# Side chains at the interface of a nanobody and a GIY-YIG domain protein

The target is a GIY-YIG domain-containing protein from unclassified Candidatus Saccharibacteria, possibly a single domain of it: MSLKAYFTSDQFYDMDGPHTSVEPLLKKSGVYLITTRHQDNTHKVIDVGESHNVHERVSSHDRSQEWQKHIADTLYVSTLYCNEQTRMIIEQQLRMFHKPPVGVR

The starting binder is a 114-residue nanobody: QVQLVESGGGLVQAGGSLRLSCAASGSIDNFIAVGWYRQAPGKQRELVAAIIMDINIVYADSVKGRFTLSRDNAKNTVYLQMNSLKPEDTAVYYCNVELEEDYWGQGTQVTVSS

The site combines helical target residues (Q85, T86, I89, I90, Q93) with strands (including Y13, L80 and Y81) and loops (including F7, Q11, C82 and N83). The nanobody's CDR2 covers the largely hydrophobic part, while its CDR3 residues E98 and D102 hydrogen-bond to target N83. Numbering is sequential along each chain and follows no antibody scheme.

All structures and outcomes here are computed rather than measured, so real binding may differ. Each mutant is made from the running best and compared with it.

## 1. M53->G

M53->G in CDR2 is predicted to be severely damaging. The binder's methionine rests against target Y13 and L80, whereas the glycine mutant has no reliable binding pose. Removing the side chain probably leaves this hydrophobic patch uncovered and may also loosen the loop.

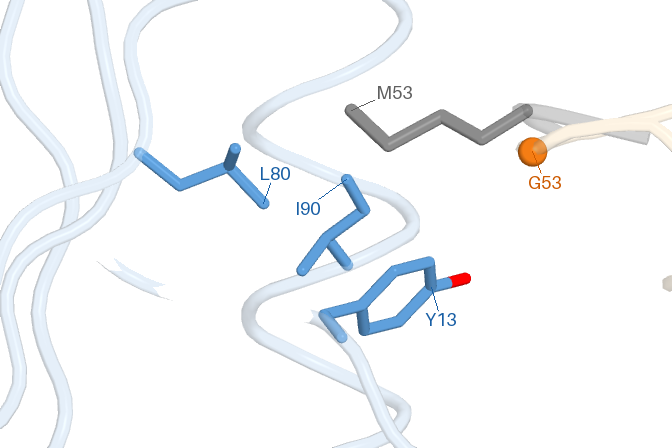
M53->G overlaid on the earlier pose, with the old side chain in gray, the new residue in orange and target Y13, L80 and I90 in blue. Dashes in these pictures mark polar contacts in a single prediction; the text goes by what most predictions agree on, which may be fewer bonds.

## 2. I52->V and E98->P

With I52->V in CDR2 and E98->P in CDR3, computed binding goes down sharply, and the nanobody's placement becomes uncertain. Binder I52 normally meets target Y13, I89 and I90, while E98 lies against C82 and hydrogen-bonds to N83 and T86. Valine shortens the hydrophobic side chain and proline removes the carboxylate, so either could be responsible.

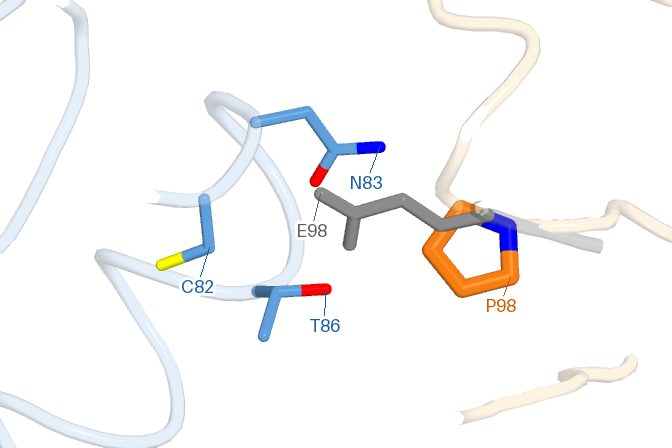
E98->P overlaid on the earlier pose, near target C82, N83 and T86.

## 3. I52->W

The I52->W mutant is expected to be a much weaker binder. Isoleucine fits among target Y13, I89 and I90, but no convincing complex forms with tryptophan. Both are hydrophobic, which suggests that the rigid double ring is too large for the space.

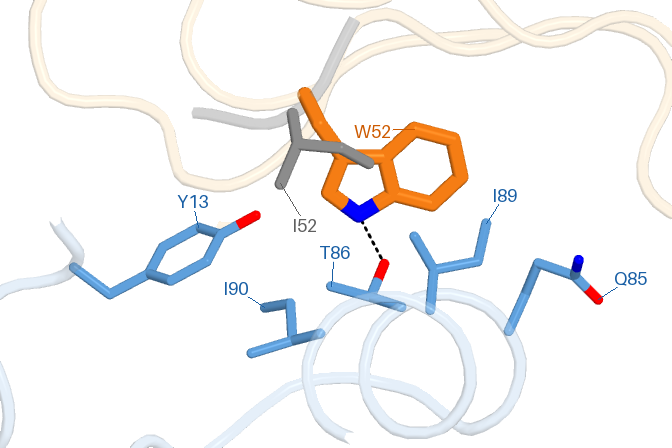
I52->W with target Y13, T86, I89 and I90.

## 4. V58->F

V58->F in CDR2 is predicted to be advantageous, and this mutant becomes the running best. Both side chains contact target I89, so the gain involves no new partner. The broad phenyl ring plausibly covers more of that helical residue than valine can.

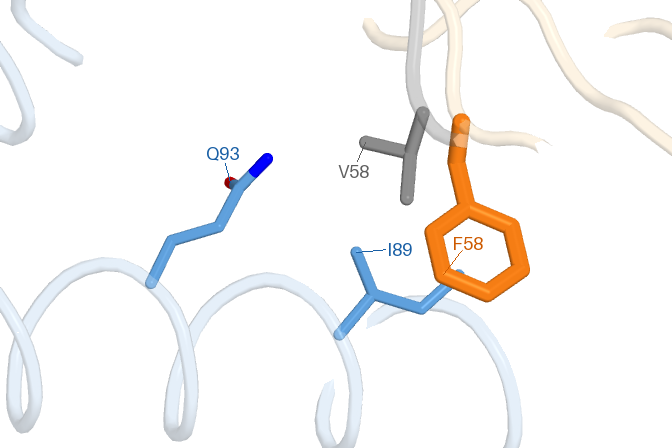
V58->F beside target I89 and Q93.

## 5. I55->Q and E98->T

Pairing I55->Q in CDR2 with E98->T is computed to be highly unfavorable, and the mutant lacks a dependable pose. Binder I55 sits against target F7 and Y13, with a backbone hydrogen bond to Q11. Glutamine brings a polar amide to this aromatic surface, while threonine may be too short to reproduce E98's bonds to target N83 and T86. The two effects cannot be separated.

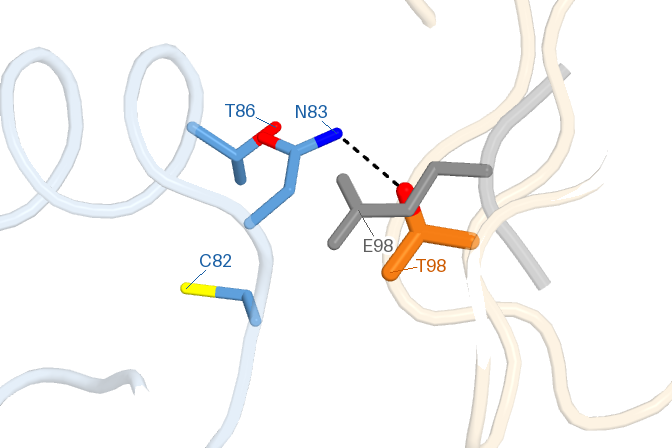
E98->T near target C82, N83 and T86.

## 6. I52->L

I52->L is predicted to be tolerated, with no clear gain, so isoleucine stays. Close contact with target Y13, I89 and I90 gives way to light brushes against Y13, T86, I89 and Q93. Leucine has the same size and hydrophobicity, which may be enough despite the looser fit.

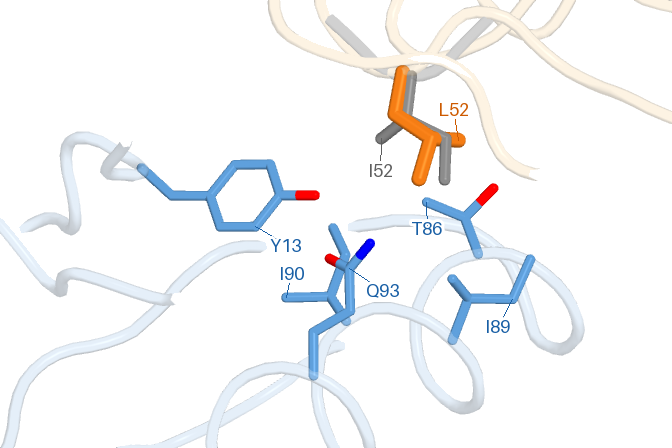
I52->L among target Y13, T86, I89, I90 and Q93.

## 7. M53->F and I55->V

Together, M53->F and I55->V are expected to enhance affinity, and both enter the running best. Binder F53 keeps methionine's contacts with target Y13 and L80 and also reaches I90. V55 preserves the contacts with target F7 and Y13 and the backbone bond to Q11. Fuller coverage by the ring is a reasonable explanation, although neither replacement is tested alone.

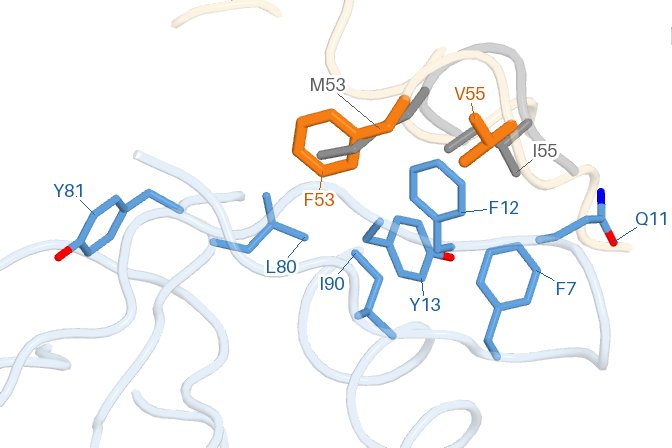
M53->F and I55->V with target F7, Q11, Y13, L80 and I90.

## 8. F58->V

Reversing the earlier replacement with F58->V is expected to reduce affinity greatly. Valine still touches target I89, but the binder's framework residue L47 loses a contact with target Q85. The ring may therefore help seat the neighboring framework as well as cover I89. Comparisons in both directions now favor F58, which is kept.

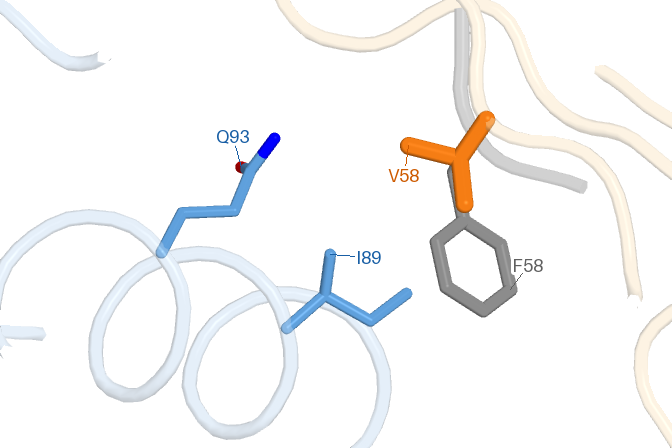
F58->V beside target I89 and Q93.

## 9. I52->S and D102->T

Combining I52->S with D102->T in CDR3 is predicted to be very damaging, leaving no well-defined binding mode. Serine puts a small polar group where isoleucine meets target Y13, I89 and I90. Threonine removes the carboxylate that hydrogen-bonds to target N83. Either loss, or both, could account for the result.

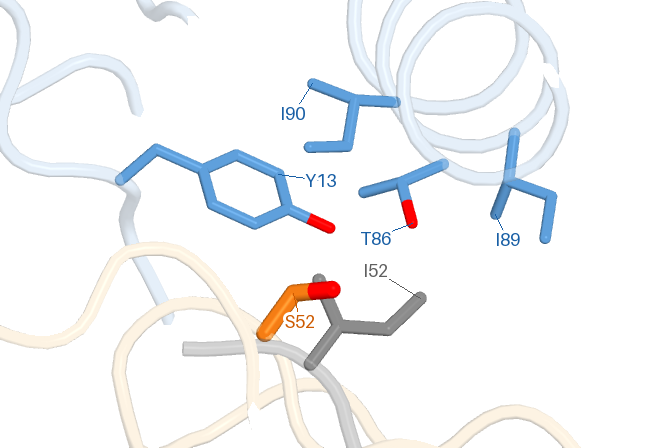
I52->S among target Y13, T86, I89 and I90.

## 10. I52->L

Tried again, now alongside F53 and V55, I52->L leaves computed binding about level. Of isoleucine's partners, target Y13, I89 and I90, leucine holds only I89, while binder F53 gains a contact with target C82. Neighboring side chains may be compensating for one another. The running best retains I52.

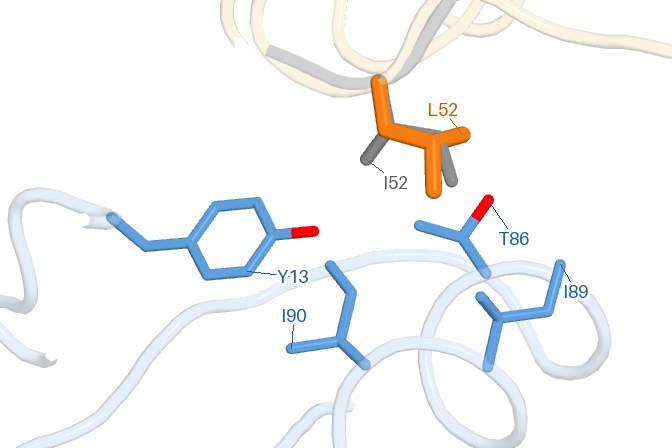
I52->L with target Y13, T86, I89 and I90.

## 11. I32->K and N56->S

Computed binding goes up with I32->K in CDR1 and N56->S in CDR2, and both are carried forward. Binder I32 only grazes target Y81, C82 and T86, whereas the long, flexible lysine lies along C82 and hydrogen-bonds to the backbone of Y81. The smaller S56 keeps asparagine's contact with target F7 and its hydrogen bonds to Y13 and Q93. Binder F53 also picks up target C82. Closer contact around C82 may contribute, but the credit cannot be divided between the replacements.

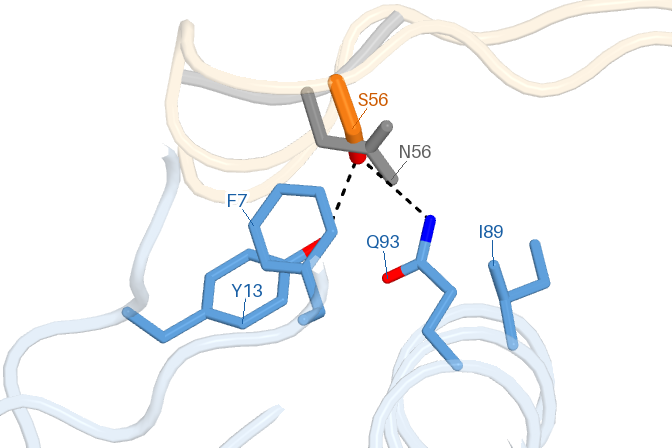
N56->S with target F7, Y13, I89 and Q93.

## 12. K32->M and V55->N

The mutant carrying K32->M and V55->N is expected to be a far weaker binder, and its position on the target is unresolved. Methionine lacks lysine's amino group for bonding to the backbone of target Y81. Asparagine places an amide where valine meets target F7 and Y13. This echoes the mutant with glutamine at binder position 55, though each carries a second change.

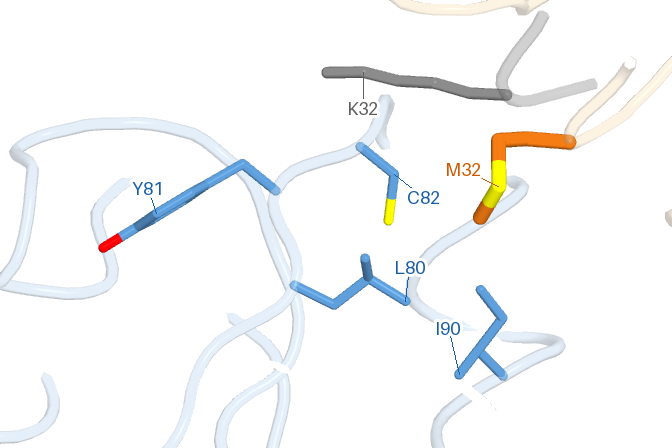
K32->M near target L80, Y81, C82 and I90.

## 13. F31->Y

F31->Y in CDR1 is computed to be neutral and is not adopted. Neither ring makes lasting contact with the target, so the added hydroxyl apparently has no partner there.

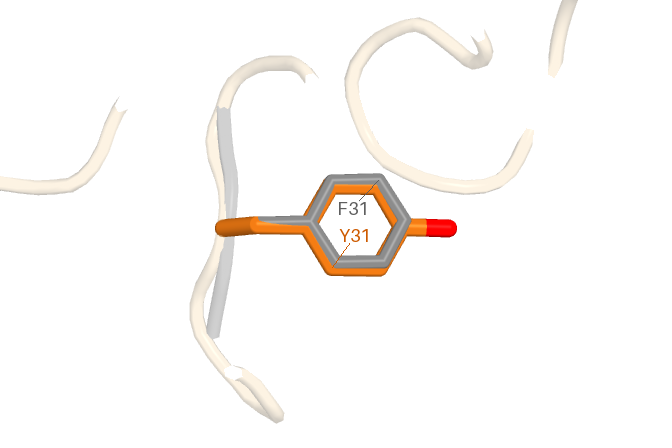
F31->Y, with no target residue close enough to be drawn.

## 14. A33->H and I52->D

A33->H in CDR1 and I52->D are jointly expected to reduce affinity steeply, with no credible docked arrangement. Binder A33 only skims target T86, and histidine may crowd that spot. Aspartate would bring a charge among target Y13, I89 and I90, where shedding its surrounding water is likely to be costly. Their separate shares are unknown.

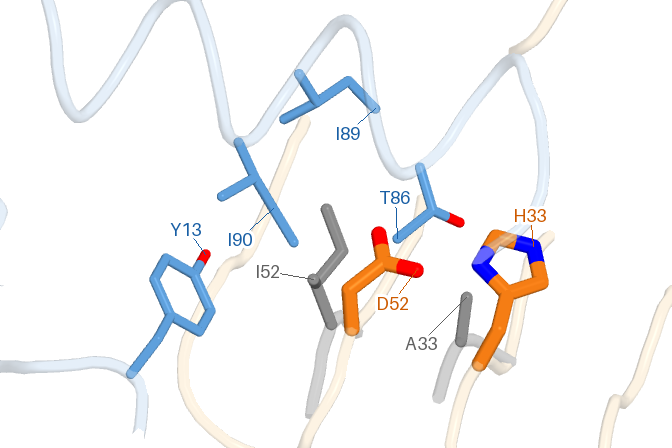
A33->H and I52->D overlaid on the earlier pose, with target Y13, T86, I89 and I90.

## 15. K32->H

K32->H is predicted to be tolerated without improvement, so lysine remains. Histidine keeps the contact with target C82 but gives up the bond to the Y81 backbone, and binder E98 loses a hydrogen bond to target N83. These particular bonds appear dispensable here, a reminder that a lost contact does not always change the outcome.

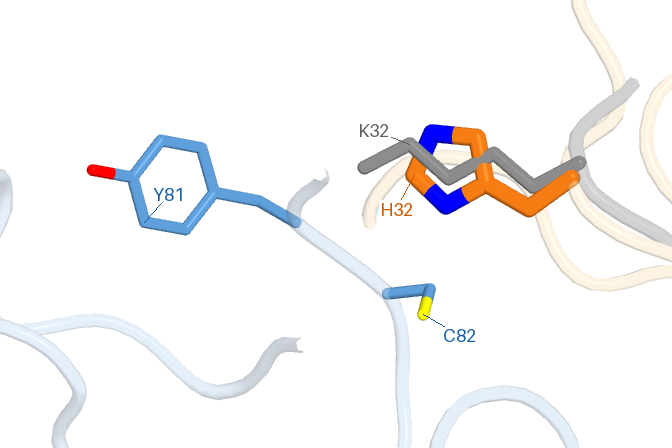
K32->H beside target Y81 and C82.

## 16. V55->P and D102->S

V55->P with D102->S is computed to be strongly unfavorable. Proline loses valine's contacts with target F7 and Y13 and the backbone bond to Q11, and adjacent binder S56 loses its bonds to target Y13 and Q93. S102 merely brushes target N83 and Q85, where aspartate hydrogen-bonds to N83. A gained contact between binder L47 and target I89 does not make up for this. Proline's constrained backbone, which has no amide hydrogen, may distort CDR2, but serine could share the blame.

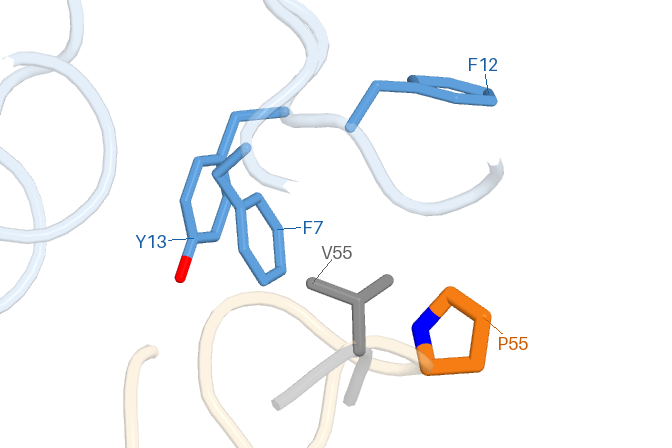
V55->P near target F7, F12 and Y13.

## 17. E101->R

E101->R in CDR3 is expected to leave affinity essentially unchanged, and glutamate is retained. Neither side chain steadily engages the target, which probably explains why even a charge reversal matters so little.

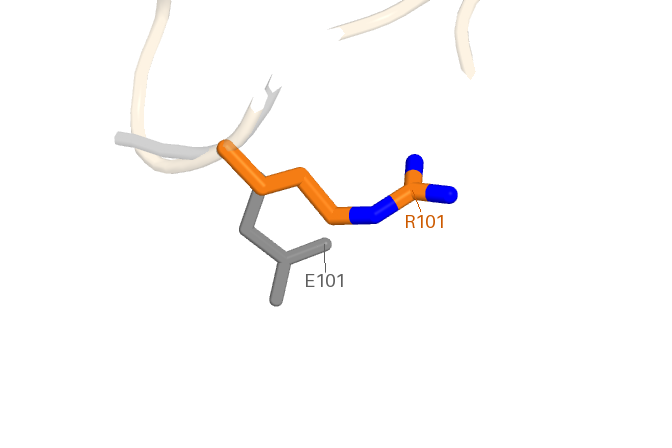
E101->R, with no target residue near enough to be shown.

## What this target wants from a binder

The overall best design carries I32->K, M53->F, I55->V, N56->S and V58->F. It has a confidently modelled interface and is expected to be a much stronger binder than the starting nanobody.

Its sequence is: QVQLVESGGGLVQAGGSLRLSCAASGSIDNFKAVGWYRQAPGKQRELVAAIIFDVSIFYADSVKGRFTLSRDNAKNTVYLQMNSLKPEDTAVYYCNVELEEDYWGQGTQVTVSS

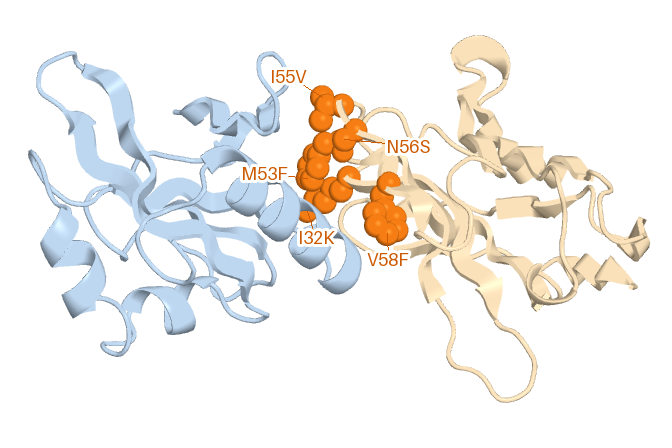
The whole final complex, with the target in pale blue, the binder in pale orange and the side chains that differ from the start as orange spheres.

The predictions favor a hydrophobic CDR2 with side chains sized to their surroundings. Binder position 52 suits isoleucine or leucine among target Y13, I89 and I90. Phenylalanine at 53 spans target Y13, L80, C82 and I90, and phenylalanine at 58, the best-supported single gain, covers I89. Position 55 suits valine or isoleucine against target F7 and Y13, with its backbone bonded to Q11.

Polar side chains complete the modelled interface. Serine or asparagine at binder position 56 bonds to target Y13 and Q93, and lysine or histidine at 32 contacts C82. The binder's E98 and D102 hold target N83, with E98 also reaching T86, while framework Y37 rests against Q85. Both acidic residues are worth keeping, although they are only ever replaced alongside other changes. The replacements tried at binder positions 31 and 101 make little difference.

The predictions argue most directly against tryptophan at 52, glycine at 53 and a return to valine at 58. With less certainty, because the evidence comes from paired replacements, they also discourage small or charged residues at 52, histidine at 33, and amide side chains or proline at 55.